# Antibody Fv variants against a Streptomyces PqqD family protein

The target, a PqqD family protein from Streptomyces: MPLLQLTERTAFDPADGAGILLGGSQGDYFELNPVATLMLQAALRYDTAEEAVSHLRERIDASEDTLREGLADLTAQLAEKRLAEPGRTPTSSS

The starting Fv, numbered sequentially along each chain: VH: QVQLVQSGAEVKKPGASVKVSCKAFGYTFTFYETHWVRQAPGQGLEWVGWIIAGLRATNYAQKFQGRVTMTRDTSISTAYMELSRLRSDDTAVYYCARDDPFLPAQIIWGQGTMVTVSS VL: DIQMTQSPSSVSASVGDRVTIACRASESIGERLNWYQQRPGKAPQLLIYAAKFLESGVPSRFSGSGSGTDFTLTINSLQPEDFATYYCQQHRKEPYTFGGGTKLEIK

The two are predicted to dock like this:
């Protein structure tokens, strides 16, 4: 179960690095810059923040703490807009 | 508060280079596009390019390709634009601007840096 | 490159007038158009994004419309502080080109 799941009527196209979200009951259209696109891809793929951050560190020149904050912010914004929700995953203690 | 603070005015001779800095405050610099836009005296706005600090990715308008280099130092949240082989028609105010990473809107501009190229 | 053509290049109007500024793209940009206001000696400020949405703090007398290639900025009741130059910018693809600007002069 990934960190984040798109809501039922939301689709994500990463395009050539600047992603597009099509979503909600009204077919709303959202754009992401390349950093936000990479972060969403990681959140949709990996089960834990630790895995996602480890992957993102290979591509983004930012600290682990900065990447965790960025993932949390992205997740909150997408949830607020009803485009995504947290996945149901087992907690991984570290 | 979200803010961009640019380096001071520069006076250069033709053939020289100039490097303008843009220090970011109040946001996570590595996640944002920093754009550079210039304006010659009495003229319109001209897009120069962007840099994404976290990716070391750049995109330059073709007009400046080969003469402009955009860099950054993430440890001090600062973007740089260097323009080489200066000509008198490079005289302009150079602005940096932050673009929002997740939705269009909330573009924040620096105060501008006047670069004067004269013999 | 997407060329952005603004008209008129200047306009002179009185306080209370309705002013319309046009911007045309050389190919479709959808709704990826920003409008900026630049007062003399100042950096530009975002006025409207995505063709029609007002930036926070922008008075409601400003409005934007259009899609595809043809866009307009309208000021419905011109105020003295609206003396400025206005620029459109496409945000569809790099280079993110600007229109040539429209200087608004108050009579």
């Amino acid at each position: 179960m990934p960190l984040l799941q798109l809501t039922e009527r939301t689709a994500f196209d990463p395009a050539d690095g600047a992603g597009i979200l099509l979503g909600g009951s009204q077919g709303d259209y959202f754009e992401l810059n390349p950093v936000a696109t990479l972060m969403l891809q990681a959140a949709l793929r990996y089960d834990t923040a630790e895995e996602a951050v480890s992957h993102l560190r290979e591509r983004i020149d930012a600290s682990e703490d900065t990447l965790r904050e960025g993932l949390a912010d992205l997740t909150a914004q997408l949830a607020e807009k009803r485009l995504a929700e947290p996945g149901r995953t087992p907690t991984s203690s570290s | 508060q979200v803010q961009l603070v640019q380096s001071g005015a520069e006076v250069k001779k033709p053939g020289a280079s100039v490097k303008v800095s843009c220090k970011a405050f109040g946001y996570t610099f590595t996640f944002y596009e920093t754009h550079w836009v210039r304006q010659a005296p009495g003229q319109g706005l001209e897009w120069v390019g962007w840099i994404i600090a976290g990716l070391r990715a750049t995109n330059y308008a073709q007009k400046f390709q080969g003469r402009v280099t955009m860099t950054r130092d993430t440890s001090i949240s600062t973007a740089y634009m260097e323009l080489s082989r200066l000509r008198s028609d490079d005289t302009a105010v150079y602005y940096c601007a932050r673009d929002d990473p997740f939705l269009p809107a909330q573009i924040i501009w620096g105060q501008g840096t006047m670069v004067t190229v004269s013999s | 490159d997407i060329q952005m053509t603004q008209s008129p290049s200047s306009v002179s109007a009185s306080v209370g007038d309705r002013v319309t500024i046009a911007c045309r793209a050389s190919e479709s940009i959808g709704e990826r158009l920003n409008w900026y206001q630049q007062r003399p000696g100042k950096a530009p400020q975002l006025l409207i994004y995505a063709a029609k949405f007002l930036e926070s703090g922008v008075p409601s007398r400003f409005s934007g419309s259009g899609s595809g290639t043809d866009f307009t900025l309208t000021i419905n009741s011109l105020q003295p502080e609206d003396f400025a130059t206005y620029y459109c910018q496409q945000h569809r693809k790099e280079p993110y080109t600007f229109g040539g600007g429209t200087k608004l002069e108050i009579k």

Every structure and every effect on binding described here was predicted by computation, not measured.

Mutant 1. L:R32Y replaced an arginine in CDR-L1 of the binder's light chain (L:) that lay against target Y29 and E31, hydrogen-bonding to the former and salt-bridging to the latter. The modelled interaction was about unchanged, and the starting design remained the baseline. The mutant could not be placed reliably, so contacts did not explain this tolerance.

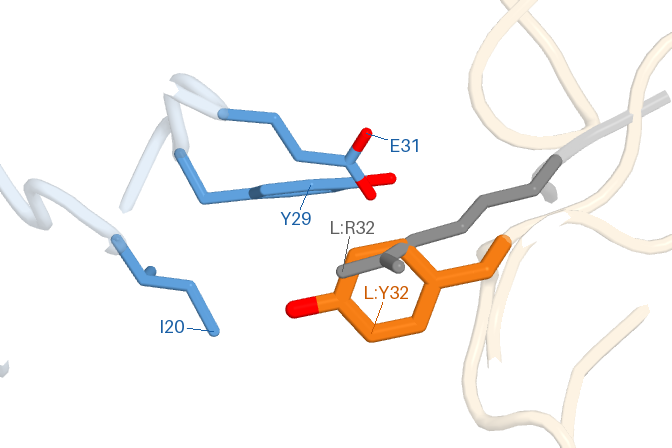
L:R32Y, with the old side chain in gray, the new one in orange and target I20, Y29 and E31 in blue. Throughout, dashed lines are the polar contacts of just the one model drawn; some don't hold up in repeat predictions, and the text doesn't count them.

Mutant 2. H:F31V altered CDR-H1 of the heavy chain (H:), where the phenylalanine rested on target V35, M39, T66, L67 and G70 and made a backbone hydrogen bond to N33. The modelled interaction got weaker. No dependable pose emerged, but valine was probably too small to cover this largely nonpolar patch.

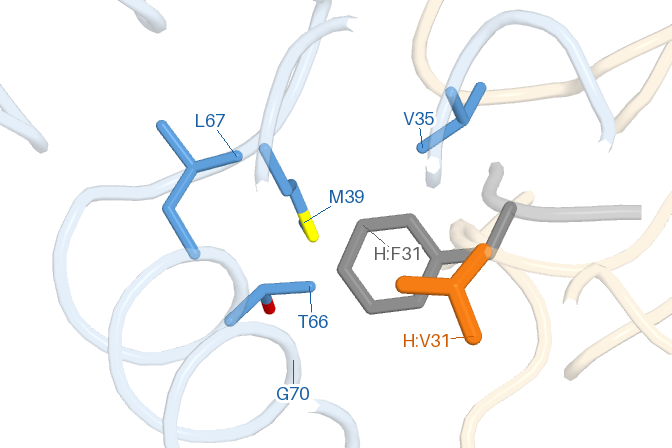
H:F31V beside target V35, M39, T66, L67 and G70.

Mutant 3. H:F102L exchanged a CDR-H3 ring that touched target L32, Q77 and L78. Predicted strength stayed about level, and the edit was not kept. The leucine's position was uncertain, though it may have supplied enough nonpolar bulk for this modest contact.

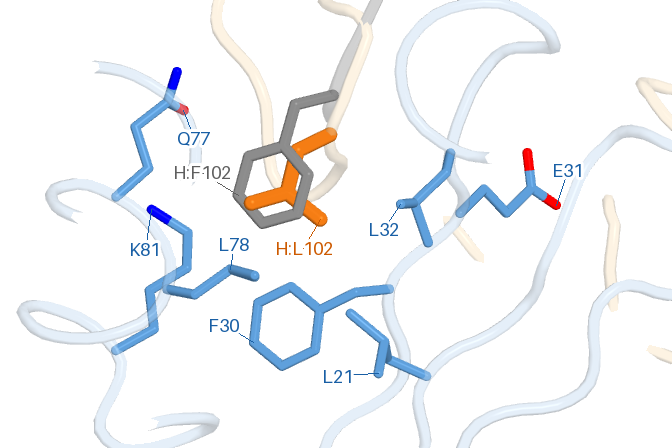
H:F102L with target L21, F30, E31, L32, Q77, L78 and K81.

Mutant 4. H:L55K put a charge in CDR-H2, where leucine had met target P34 and V35. This weakened the modelled interaction. The new contacts could not be established, but lysine plausibly suited those hydrocarbon side chains less well.

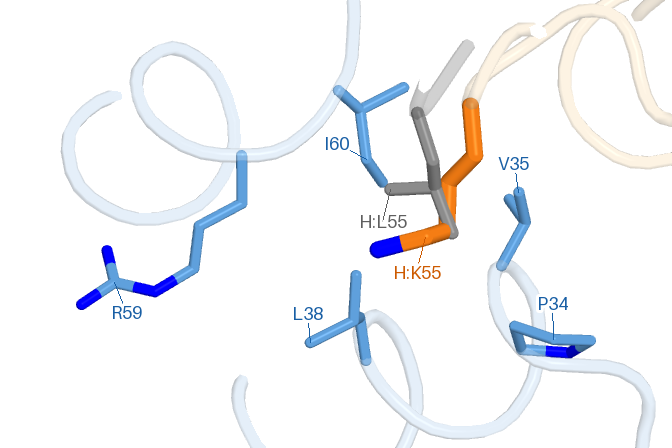
H:L55K near target P34, V35, L38, R59 and I60.

Mutant 5. H:P101S replaced a CDR-H3 proline that sat against target N33 and shared a main-chain hydrogen bond with it. The modelled interaction got stronger, and this mutant became the baseline. The serine only grazed target Q77, and L:R32 lost its packing against target Y29, so contacts did not account for the gain. Removing proline's constraint may have let the loop settle more comfortably.

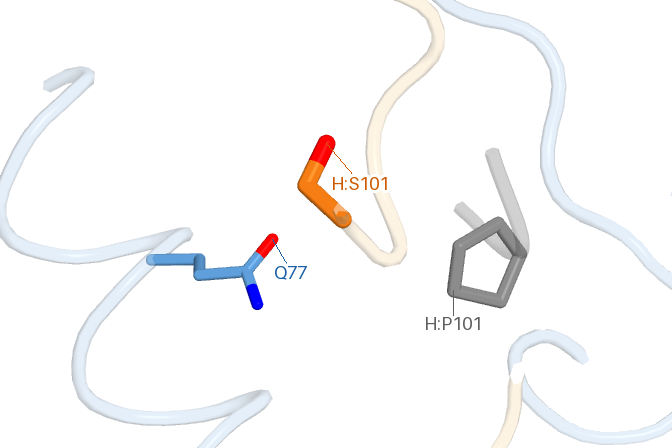
H:P101S and target Q77, with the old binder laid onto the new pose.

Mutant 6. H:E33I changed a CDR-H1 glutamate that leaned on target N33. The modelled interaction became much stronger, and the edit joined H:P101S in the baseline. Isoleucine touched both target N33 and P34. The likely benefit came from exchanging a charge that had no salt-bridge partner on the target for a nonpolar surface suited to the proline ring.

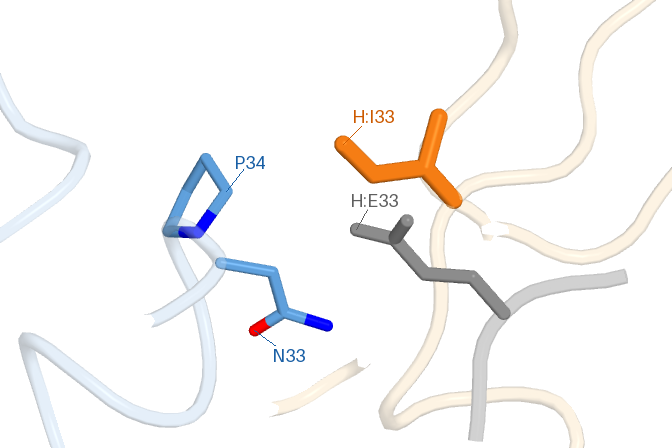
H:E33I beside target N33 and P34.

Mutant 7. H:L103T shortened a CDR-H3 residue that contacted target F30 and K81 and hydrogen-bonded to E31, backbone to backbone. The predicted interaction held about steady, so leucine stayed. Threonine kept that bond, added another to the E31 backbone and packed against the same residue. These gains may have been offset as H:I33, H:L55 and H:F102 lost touch with target P34, I60 and Q77, respectively.

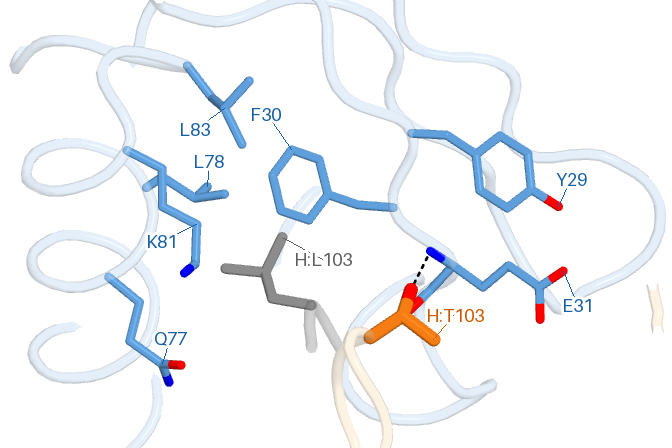
H:L103T with target Y29, F30, E31, Q77, L78, K81 and L83.

Mutant 8. H:Y32R replaced a CDR-H1 tyrosine that only brushed target N33. The result was a much weaker modelled interaction. Arginine scarcely reached target Q77, H:I33 and H:I52 left target P34, and H:G54 lost its backbone bond to target D61. New contacts formed from H:F29, H:P104 and L:R32 to target D73, E31 and A18, respectively. This broad rearrangement suggested that the tyrosine helped hold the binding loops in place.

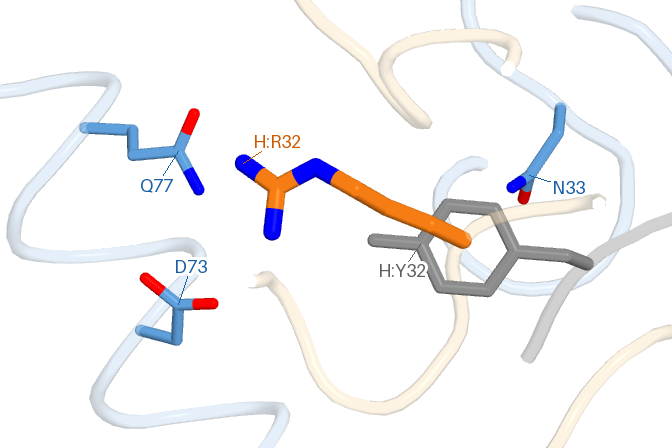
H:Y32R near target N33, D73 and Q77.

Mutant 9. H:I52P introduced proline at a CDR-H2 position that rested on target P34. The modelled interaction weakened. The proline made no lasting target contact, and the H:L55 contact with target I60, the H:R72 salt bridge to target D61 and the H:S101 backbone bond to target N33 disappeared. Although H:W50, H:D99 and H:F102 picked up target P34, N33 and M39, respectively, proline probably distorted CDR-H2 at a greater cost.

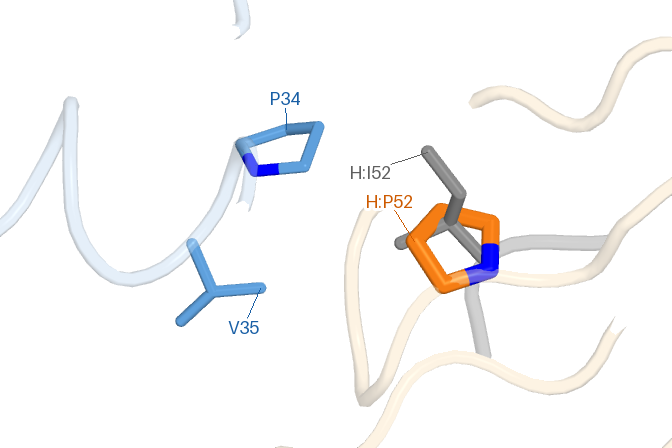
H:I52P beside target P34 and V35.

Mutant 10. H:S101L enlarged the serine, which in this baseline shared a main-chain hydrogen bond with target N33. The modelled interaction grew stronger, and the edit was carried forward. Leucine kept the bond and reached target A36, a nonpolar contact that likely helped. H:D99 also gained a hydrogen bond to target N33 and H:P104 met target E31, while H:I33 and H:L103 drew away from target N33 and F30, respectively.

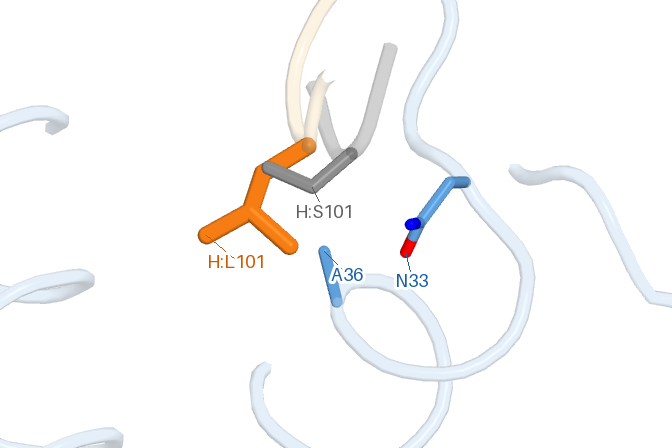
H:S101L with target N33 and A36.

Mutant 11. H:F31D substituted an acid for the phenylalanine, which still covered target V35, M39, T66, L67 and G70 and bonded through its backbone to N33. The modelled interaction got much weaker. No trustworthy pose was found, but aspartate presumably combined valine's lack of reach with the cost of burying a charge.

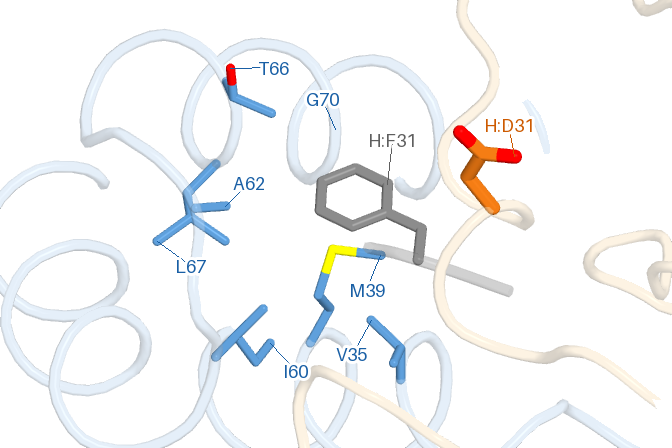
H:F31D laid onto the earlier design's pose, with target V35, M39, I60, A62, T66, L67 and G70.

Mutant 12. L:R32Y was applied to the current baseline, where the arginine's contact was a salt bridge to target E31. Here the modelled interaction became far weaker. Tyrosine hydrogen-bonded to target Y29, but the bridge was gone, as were the contacts of H:I33, H:D99 and H:P104 with target P34, N33 and E31, respectively. Since the same edit was neutral in mutant 1, the bridge may have mattered more once the heavy chain had changed.

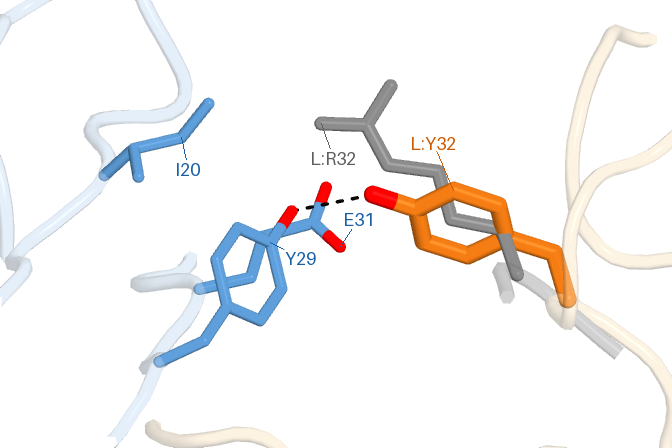
L:R32Y near target I20, Y29 and E31.

Mutant 13. H:L101D replaced the leucine that touched target A36 and bonded to the N33 backbone. A much weaker modelled interaction followed. Aspartate only skimmed target E31, the hydrogen bonds from H:D99 to target N33 and H:L103 to target E31 broke, and H:F102 left target K81. H:R56 gained a salt bridge to target D61 and H:L103 regained target F30, without making up the loss. A negative charge near target E31 and H:D99 may have displaced the loop.

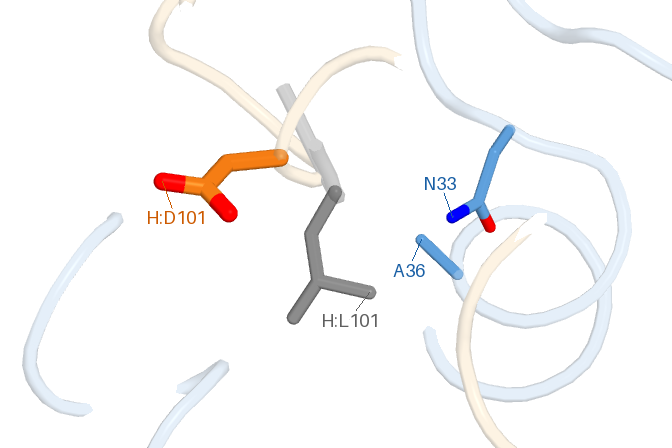
H:L101D beside target N33 and A36.

Mutant 14. H:F102N changed the phenylalanine now nestled among target F30, L32, L74, Q77, L78 and K81. The modelled interaction came out weaker. Asparagine made only glancing contact with target E31, L32, Q77 and K81, and H:L103 lost its backbone bond to target E31. The small polar amide probably left this mostly hydrophobic pocket underfilled.

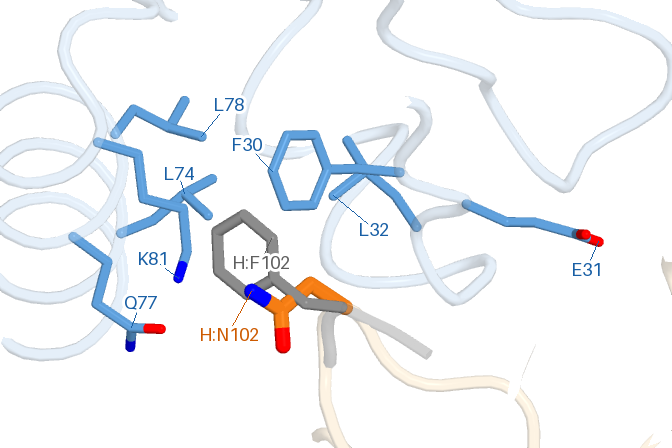
H:F102N with target F30, E31, L32, L74, Q77, L78 and K81.

Mutant 15. H:P104S exchanged a CDR-H3 proline that lay against target E31. Modelled strength was essentially the same, and the baseline stood. Serine had no consistent target contact, and H:D99 lost its bond to target N33. New packing of H:F31, H:I33 and H:L103 against target I60, N33 and E31, respectively, may have compensated.

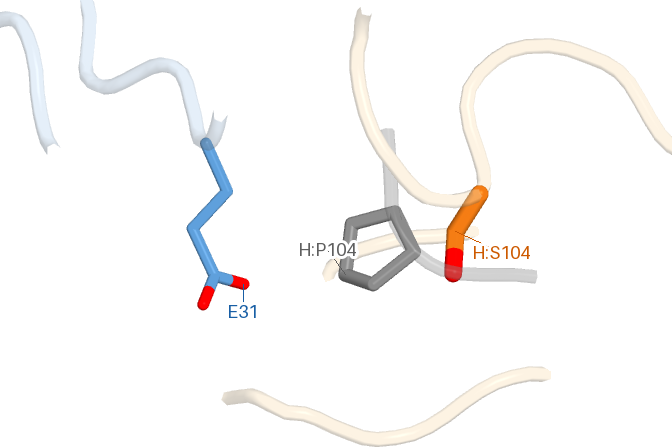
H:P104S beside target E31.

Mutant 16. H:F102I put isoleucine in place of the ring surrounded by target F30, L32, L74, Q77, L78 and K81. The modelled interaction weakened sharply. Isoleucine touched all the same residues, while target N33 traded its bond with H:D99 for contact with H:I33, and target E31 traded H:P104 for H:L103. These shifts did not explain why it fared worse than asparagine. Branching next to the backbone, which leucine and asparagine lack, may have strained the fit.

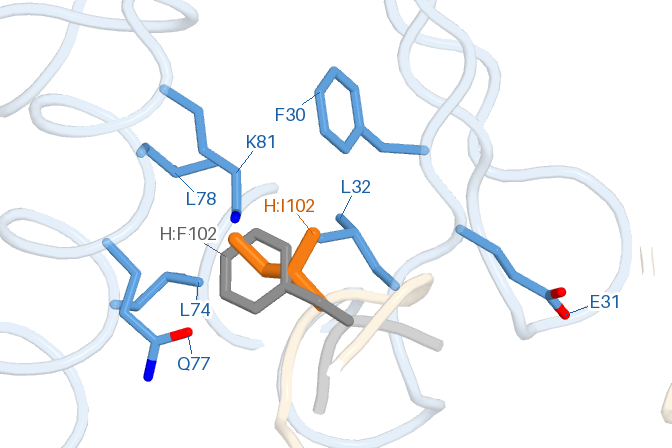
H:F102I among target F30, E31, L32, L74, Q77, L78 and K81.

Mutant 17. H:L55A trimmed the leucine that now lay on target V35 and I60. The modelled interaction was much weaker. Alanine made only faint contact with target R59, and the hydrogen bonds from H:D99 to target N33 and H:L103 to target E31 were lost, though H:I33 met target N33 and H:R56 salt-bridged to target D61. Together with the lysine mutant, this pointed to a need for nonpolar bulk here.

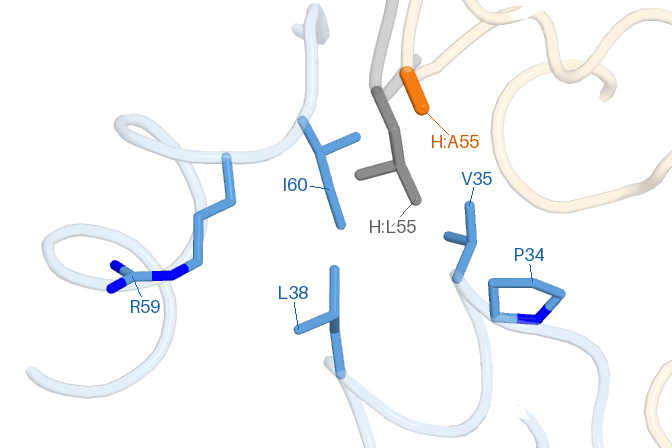
H:L55A near target P34, V35, L38, R59 and I60.

The best design overall was mutant 10, carrying H:E33I/H:P101L relative to the start. Its modelled interaction was much stronger than that of the starting design, and its interface was predicted with confidence.

Its sequence: VH: QVQLVQSGAEVKKPGASVKVSCKAFGYTFTFYITHWVRQAPGQGLEWVGWIIAGLRATNYAQKFQGRVTMTRDTSISTAYMELSRLRSDDTAVYYCARDDLFLPAQIIWGQGTMVTVSS VL: DIQMTQSPSSVSASVGDRVTIACRASESIGERLNWYQQRPGKAPQLLIYAAKFLESGVPSRFSGSGSGTDFTLTINSLQPEDFATYYCQQHRKEPYTFGGGTKLEIK

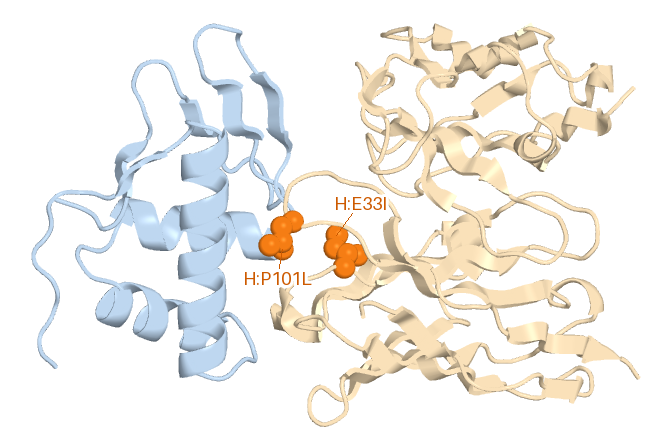
The whole final complex, with the target in pale blue, the binder in pale orange and the side chains that differ from the start as orange spheres.

Against this target, the predictions favored substantial nonpolar side chains across the heavy-chain loops. Phenylalanine was preferred at H:31, over target V35, M39, T66, L67 and G70. Nothing surpassed it at H:102, in the pocket around target F30, L32, L74 and L78, although leucine matched it in the starting design. H:I33 and H:I52 suited target P34, H:L55 suited target V35 and I60, and H:L101 suited target A36.

Polar contacts framed this packing. Backbone hydrogen bonds joined H:F31 and H:L101 to target N33, H:G54 to target D61 and H:L103 to target E31. Salt bridges joined L:R32 to target E31 and the framework residue H:R72, which was never varied, to target D61.

The predictions favored keeping L:R32 in the final setting, and H:Y32 despite its slight contact, while H:103 and H:104 tolerated small polar residues. They disfavored acids at H:31, H:33 and H:101, smaller side chains at H:31 and H:55, lysine at H:55, proline at H:52 and H:101, and asparagine or isoleucine at H:102.